# Side-chain chemistry at a minibinder interface with Dph4

## The site and the starting interface

A protein surface that mixes exposed hydrophobic groups with carboxylates poses an awkward problem: a partner must cover the former without stripping water from the latter and leaving their charges unpaired. The DPH-type MB domain of diphthamide biosynthesis protein 4 (Dph4) from *Candida glabrata* presented such a surface to a 93-residue minibinder. All structures and binding outcomes described here were computed from models of the complex rather than measured.

Target sequence: GLDEFNLDEFEFNEEKLEYVMTCPRCQSGGGFVLSEDMLEECIEDGLTESEEQGYQVLTQCTACSLWLKVNFF

Starting binder sequence: SMRERKIRNLQELIRLLEELIRLLKGGAGPEAVRVVLEKIMEVEGIPIALTIVARRASLKIERGEVTQESVEKLTRISERFREQFKEMVAALQ

Predicted complex (target, then binder):
Amino acid sequence: GLDEFNLDEFEFNEEKLEYVMTCPRCQSGGGFVLSEDMLEECIEDGLTESEEQGYQVLTQCTACSLWLKVNFF
Amino acid sequence: SMRERKIRNLQELIRLLEELIRLLKGGAGPEAVRVVLEKIMEVEGIPIALTIVARRASLKIERGEVTQESVEKLTRISERFREQFKEMVAALQ
Repeated sequence: GLDEFNLDEFEFNEEKLEYVMTCPRCQSGGGFVLSEDMLEECIEDGLTESEEQGYQVLTQCTACSLWLKVNFF
Repeated sequence: SMRERKIRNLQELIRLLEELIRLLKGGAGPEAVRVVLEKIMEVEGIPIALTIVARRASLKIERGEVTQESVEKLTRISERFREQFKEMVAALQ
């Protein structure tokens, strides 16, 4: 399965309203970026059968191919 | 206890969401809606998903970007959180 992180491990950029995390594989400082717009769309779609306690999004490092599953409630 | 505190925090969120829903369905002005959104974001232990929804809604009000569609979406999402929190309270009692 994919490496899993929680959204609270991301740093929030209040100016851009984005959650940002350094890629653990390639060390790119802006490797993963999740905008609040993207997260809000996930929330609007509602919980799926596998997400009874929270939400999940998939994101890919902009510098390398690493995929992560990011959880939040 | 921690359980009792979690129940109290969830009940406060339920109360605030009920107020928000009433304001939205009643066509209340944007300032009244923003006040309730700010109170929601201040509740201890608020889920991050609700924070995101509340912050986005508050921003749309500030920017004058509110549409009937956005009001309807916020109402439906608020009703969903309210019911989810009621289920959580019931499970903890």

In the starting model, Ile48, Ala49, Ile52 and Val53 of binder helix 3 covered a target patch that included Leu7, Tyr19, Leu39, Ile43, Tyr55 and Phe72. The first two also formed backbone hydrogen bonds with target Phe73. Farther along the helix, Arg55 and Arg56 paired with the target's acidic helical face, while binder helix 4 ran past target Ile43, Glu44 and Phe73. Each mutant was made from the running best, initially this design, and compared with it.

## The borders of the hydrophobic patch

With L59Q/R80Q/Q84P, the binder was predicted to hold the target slightly less tightly. Binder position 59, on helix 3, still only grazed target Leu17. On helix 4, Gln80 kept arginine's hydrogen bond to the target's Ile43 backbone and added one to target Tyr55, but Pro84 largely withdrew from target Phe73, which binder Met88 also left. Proline may have disturbed the helix, although its effect was not isolated.

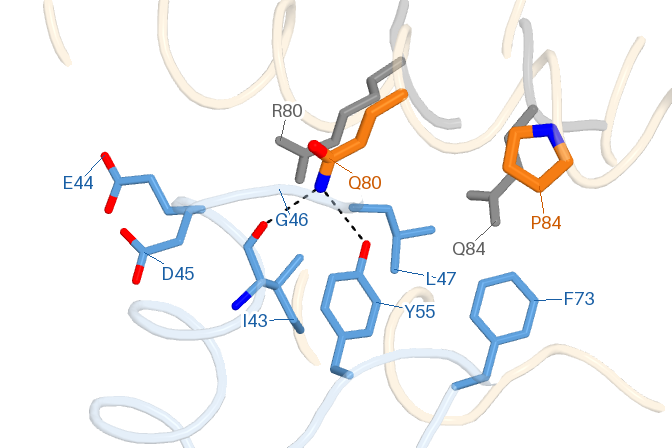
R80Q and Q84P, with old side chains in gray, new ones in orange and target residues, including Ile43, Leu47, Tyr55 and Phe73, in blue. These views use one predicted model apiece and draw its polar contacts as dashes; the text follows the consensus of the predictions, so the two can differ.

Relative to the running best, R56M made the modelled interaction slightly stronger, and it was carried forward. Methionine at this helix 3 position lay against target Glu36 and Glu40, as arginine had, but gave up the salt bridges to target Asp37 and Glu40. The contacts offered no clear reason for the small gain.

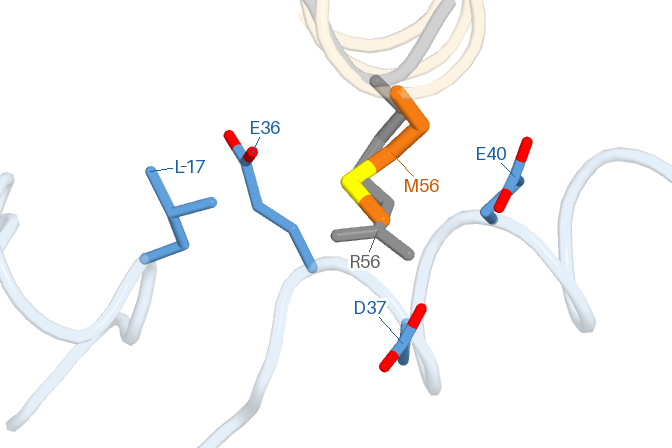
R56M beside target Leu17, Glu36, Asp37 and Glu40.

P47K weakened predicted binding and was discarded. Both residues, in the loop before binder helix 3, rested on target Phe73, but in the mutant the binder's Gln84 and Met88 lost contact with that residue. Proline's restricted backbone may have helped to organize this corner of the interface.

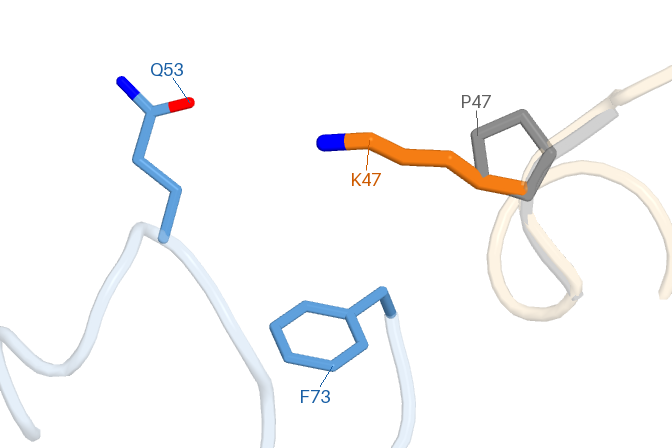
P47K with target Gln53 and Phe73.

The next mutant, Q84R, was computed to stabilize binding and became the running best. Glutamine had simply leaned on target Phe73. Arginine retained that contact while reaching from helix 4 to hydrogen-bond with the target's Glu52 backbone and with both the backbone and side chain of its Gln53. Its length and multiple donors probably suited these polar groups, and binder Ala49 and Phe81 also gained packing against target Phe73.

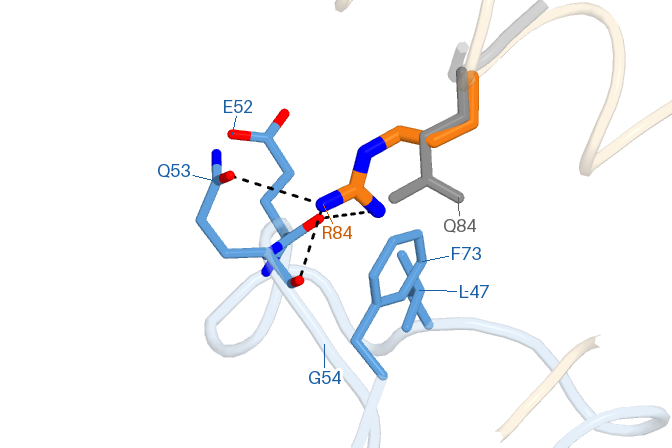
Q84R among target Leu47, Glu52, Gln53, Gly54 and Phe73.

## The acidic helix and the adjoining loop

Predicted affinity after R55I/K73N/I77H was greatly reduced, and the mutant was rejected. Binder Arg55 had touched target Phe12 and paired with target Glu36, while Lys73 and Ile77 on helix 4 had met target Glu44 through a salt bridge and packing, respectively. The mutant could not be placed reliably on the target. Removing positive charges opposite an acidic surface was a plausible cause, but no single substitution could be blamed.

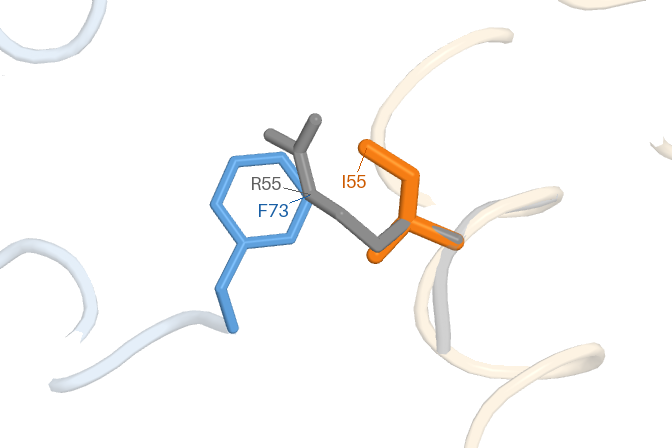
R55I and target Phe73, with the previous binder superimposed on the new pose.

With M56R, the binder was predicted to bind about as tightly as before, so methionine stayed. Arginine recovered its salt bridges to target Asp37 and Glu40, but binder Lys60 lost its own bridge to the latter, and binder Ile48 traded target Leu7 and Phe72 for Asp8. These changes may have offset one another.

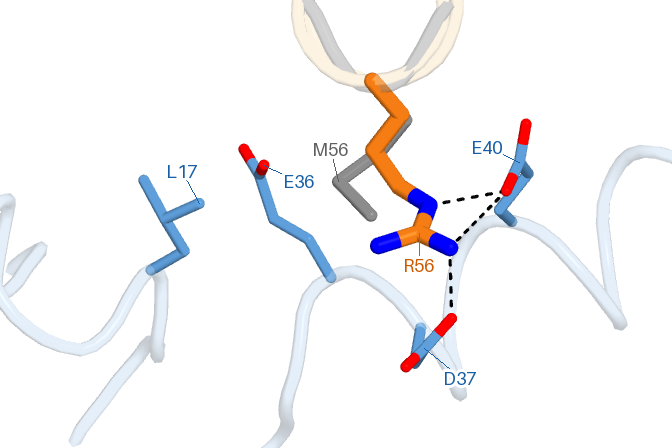
M56R beside target Leu17, Glu36, Asp37 and Glu40.

Compared with the running best, Q11E/M56R/R84I made the computed interaction slightly stronger, and all three substitutions were kept. Position 11, on binder helix 1, had no persistent target contact in either form, and Arg56 again bridged to target Asp37 and Glu40. Binder Ile84 replaced arginine's hydrogen bonds with packing against Glu49 and Ser50 of the target loop, while still touching target Phe73. Binder Arg80 also gained a hydrogen bond to the target's Gly46 backbone. A closer fit to this loop may have helped, though this mutant alone could not apportion the credit.

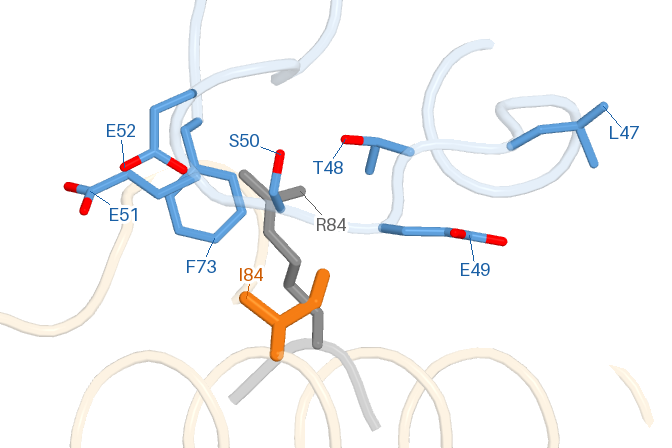
R84I with target residues Leu47 to Glu52 and Phe73.

I84M weakened binding in the prediction, and isoleucine was retained. Methionine touched the same target residues, Glu49, Ser50 and Phe73, and added Thr48. Elsewhere, however, binder Ile52 and Lys60 lost target Glu40, and binder Phe81 lost target Phe73. Hydrophobicity alone seemed insufficient here, perhaps because a compact, branched side chain seated the helix better than a flexible one.

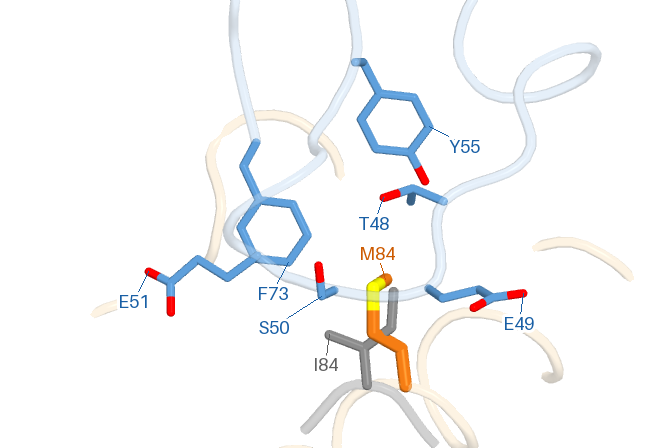
I84M with target Thr48, Glu49, Ser50, Glu51, Tyr55 and Phe73.

The mutant E11R/E31D/L59V was computed to be essentially neutral for binding and was not adopted. Binder positions 11 and 31, on helices 1 and 2, made no lasting contact with the target, and Val59 only brushed target Leu17, as leucine had. Their peripheral locations probably explained why even a charge reversal was tolerated.

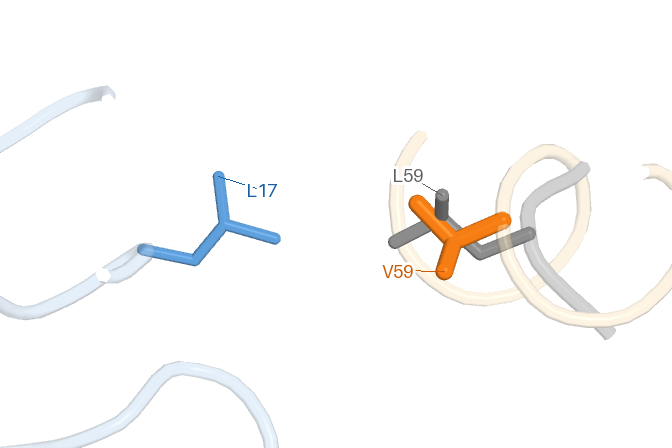
L59V near target Leu17.

Expected affinity after R56E/K60Y/R80S fell sharply, leaving the running best unchanged. The model gave no dependable binding orientation. Binder Arg56 and Lys60 had formed the salt bridges around target Asp37 and Glu40, and binder Arg80 had hydrogen-bonded to the target backbone at Ile43 and Gly46. The mutant removed all these basic groups and put a carboxylate where it would face others. Repulsion and lost hydrogen bonds were both credible causes, but could not be separated.

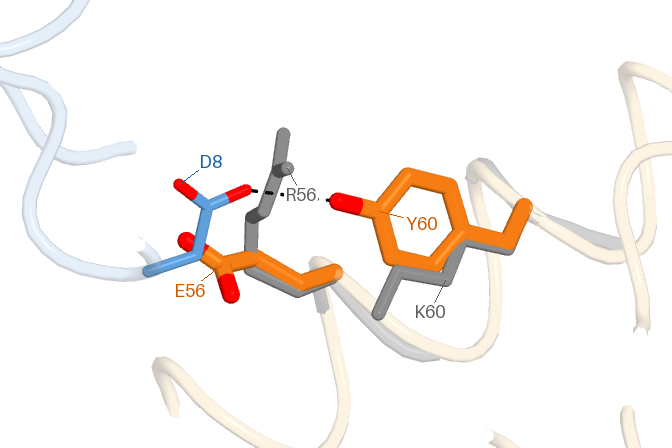
R56E and K60Y with target Asp8, the previous binder being overlaid on the new pose.

With R55Y, the binder was predicted to bind less tightly, and arginine was kept. On helix 3, Arg55 had combined packing on target Phe12 with a salt bridge to target Glu36. Tyrosine did neither and lay against target Leu17 instead, while binder Ile48 and Ile52 lost their contacts with target Leu7 and Glu36, respectively. A long side chain with a charged tip seemed better suited to this boundary between aromatic and acidic surfaces.

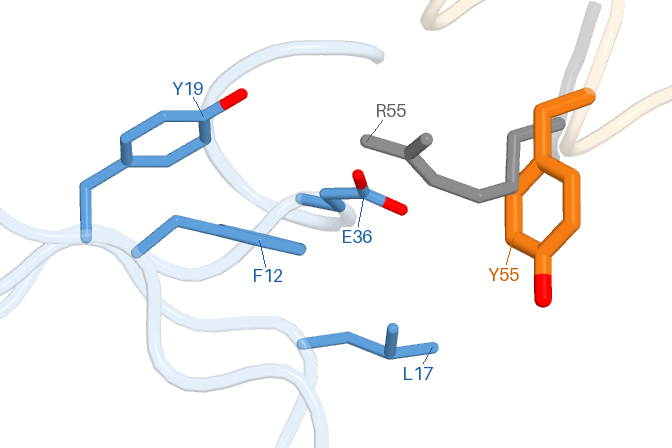
R55Y among target Phe12, Leu17, Tyr19 and Glu36.

Relative to the running best, I84R made the predicted interaction weaker and was set aside. Arginine regained hydrogen bonds to the target backbone at Glu52 and Gln53 but abandoned the packing on target Glu49 and Ser50. The links from binder Arg80 to target Gly46 and from binder Lys60 to target Glu40 also disappeared. This reversion isolated position 84: although arginine had earlier surpassed glutamine, isoleucine surpassed arginine in this background, possibly through its fit against the loop.

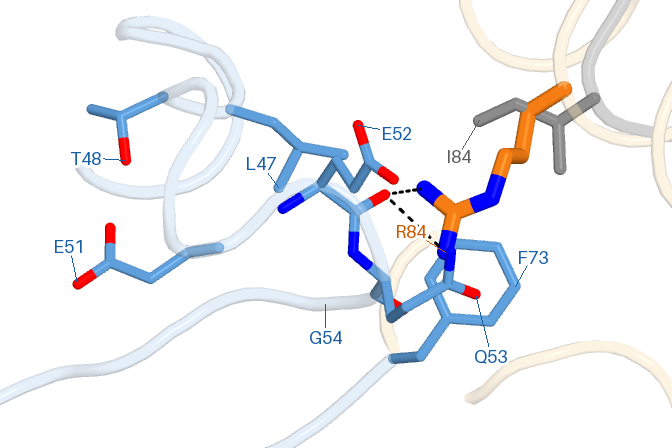
I84R with target residues including Glu52, Gln53 and Phe73.

R63N had no appreciable effect on modelled binding and was not retained. Neither side chain at this helix 3 position engaged the target consistently. Binder Arg56 lost its packing on target Glu36, apparently at little cost.

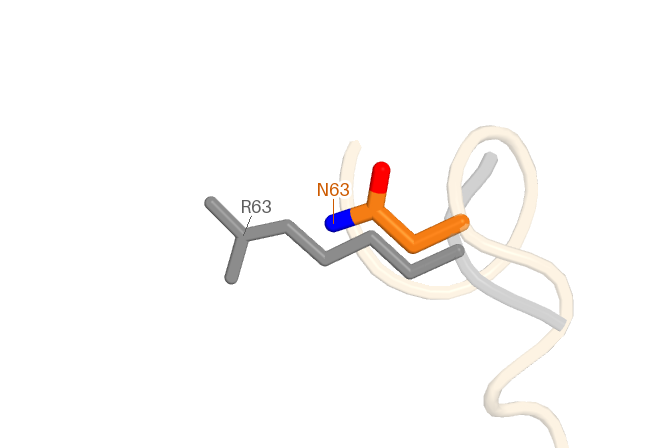
R63N on the binder, with no target residue near enough to be drawn.

## The surroundings of target Phe72 and Phe73

The mutant I48K/R80Q/I84A was computed to be strongly destabilizing for binding and was rejected. Binder Lys48 kept the backbone hydrogen bond to target Phe73 and found a salt bridge with target Asp8, but lost isoleucine's packing on target Phe72. On helix 4, Gln80 touched target Leu47 without arginine's backbone hydrogen bonds, and Ala84 scarcely reached the target. The new ion pair apparently could not repay these combined losses, whose individual weights remained unknown.

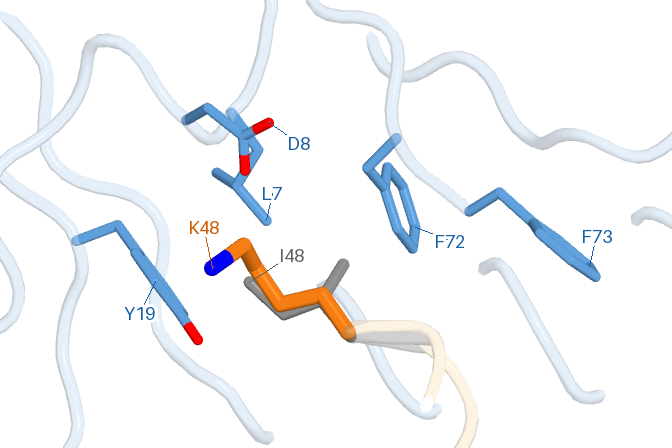
I48K among target Leu7, Asp8, Tyr19, Phe72 and Phe73.

Predicted affinity after M88F was also greatly reduced, so methionine remained. Binder Met88, on helix 4, had lain against target Glu51, whereas phenylalanine settled on target Phe73. At the same time, binder Ile48 lost its packing on target Leu7, Tyr19 and Phe72. The rigid ring may have gained its local contact by shifting helix 3 off the hydrophobic patch.

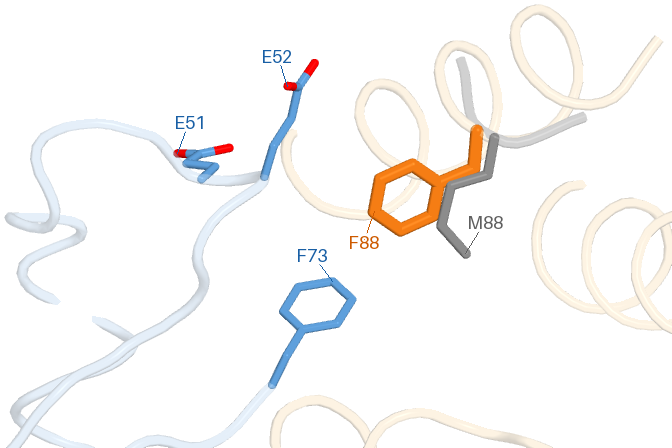
M88F beside target Glu51, Glu52 and Phe73.

With F81L, the binder appeared in the model to bind about as tightly, and the substitution was not taken forward. Leucine preserved the contact from helix 4 to target Phe73, and binder Ile48, Lys73 and Ile77 gained some packing. A nonpolar side chain seemed sufficient here, with no need for an aromatic ring.

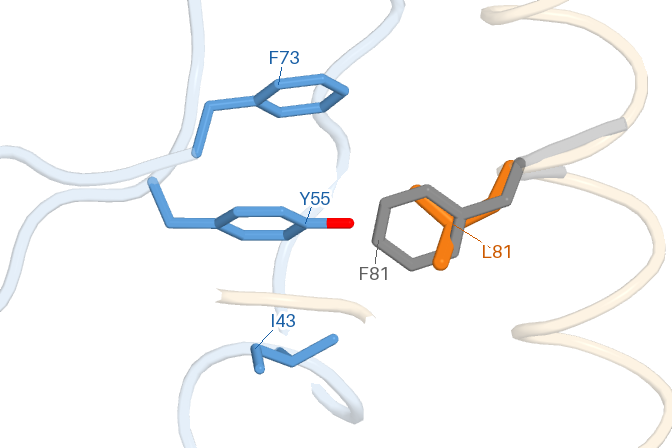
F81L with target Ile43, Tyr55 and Phe73.

## The binding face of helix 3

Against the running best, which now carried Glu11 and Ile84, R56M made the predicted interaction weaker and was discarded. Methionine again kept the packing on target Glu36 and Glu40 while forfeiting the salt bridges. This time, binder Ile52 and Lys60 also lost target Glu40, and the hydrogen bond from binder Arg80 to the target's Gly46 backbone moved to its Glu44. Since the same substitution had earlier been slightly favorable, its effect apparently depended on the surrounding sequence.

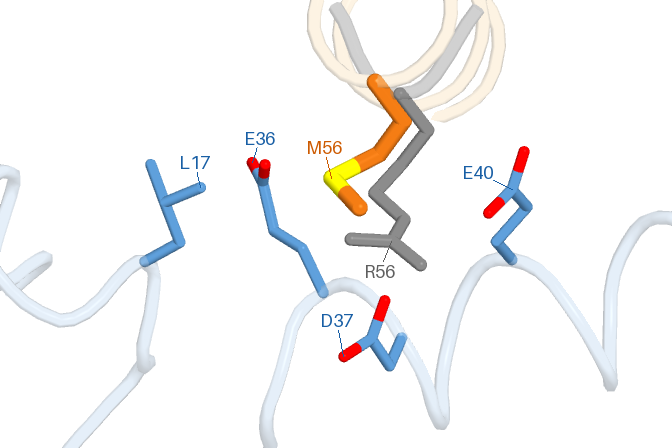
R56M with target Leu17, Glu36, Asp37 and Glu40.

R56N left computed binding essentially unchanged, and arginine stayed. Asparagine replaced the salt bridges with hydrogen bonds to target Glu40 and to the backbone of target Glu36, and binder Lys60 lost its bridge as well. Neutral hydrogen bonding could apparently stand in for ion pairing at this position.

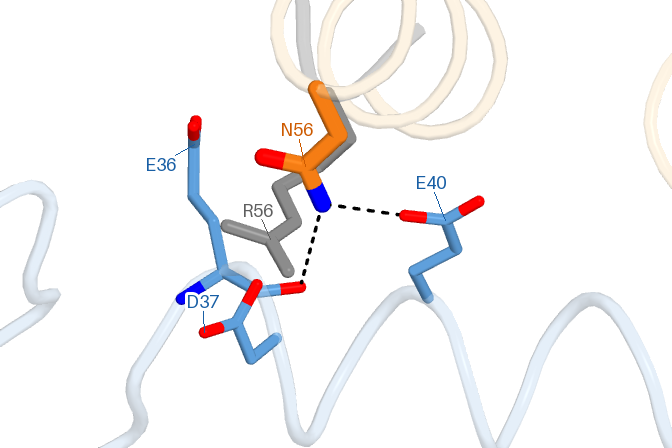
R56N beside target Glu36, Asp37 and Glu40.

The mutant I48F was predicted to be about neutral for binding and was not adopted. Phenylalanine retained the backbone hydrogen bond with target Phe73 and the packing on target Leu7 and Tyr19, while exchanging target Phe72 for Asp8. This end of helix 3 seemed able to accommodate a larger hydrophobic group without profiting from it.

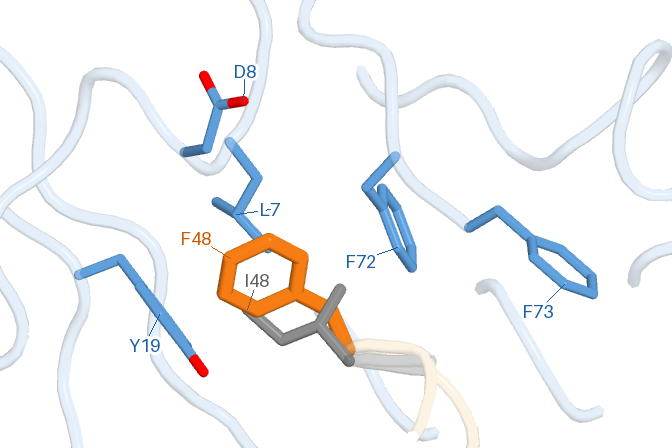
I48F among target Leu7, Asp8, Tyr19, Phe72 and Phe73.

## The interface as a whole

The best design overall was the one produced by Q11E/M56R/R84I. Because binder position 56 had returned to arginine, it differed from the start only by Q11E/Q84I. It was nevertheless predicted to bind far better than the starting design, and its interface was modelled with confidence.

Final binder sequence: SMRERKIRNLEELIRLLEELIRLLKGGAGPEAVRVVLEKIMEVEGIPIALTIVARRASLKIERGEVTQESVEKLTRISERFREIFKEMVAALQ

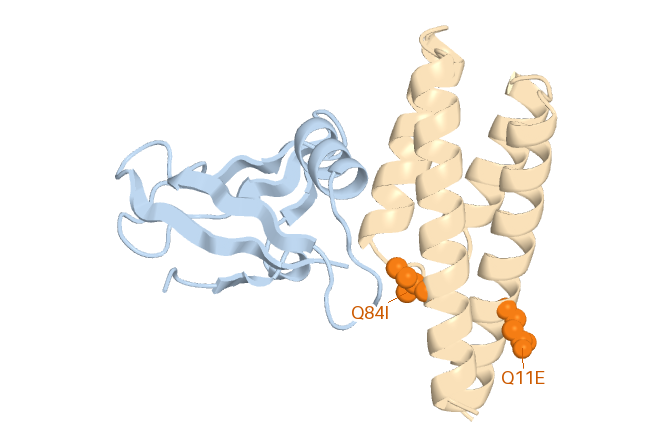
The final complex, with the target in pale blue, the binder in pale orange and the side chains that differ from the start as orange spheres.

The predictions favored a binder with a hydrophobic center and polar, largely basic edges. Binder Ile48, Ala49, Ile52 and Val53 formed that center, with backbone hydrogen bonds from the first two to target Phe73. Only position 48 was varied among them, and it accepted isoleucine or phenylalanine. Around target Phe73 and the neighboring loop, the models preferred proline to lysine at binder position 47, accepted phenylalanine or leucine at 81, and favored isoleucine over methionine or arginine at 84.

Opposite the acidic helix, the predictions favored arginine at binder position 55 and, once Ile84 was present, a hydrogen-bond donor such as arginine or asparagine at 56. They also supported keeping binder Lys60 and Lys73 near the target's carboxylates and Arg80 against its backbone, although these were altered only in combinations. The changes they argued against were tyrosine at binder position 55, phenylalanine at 88, the removal of several basic contact residues at once, and a charge at 48 combined with shorter side chains at 80 and 84.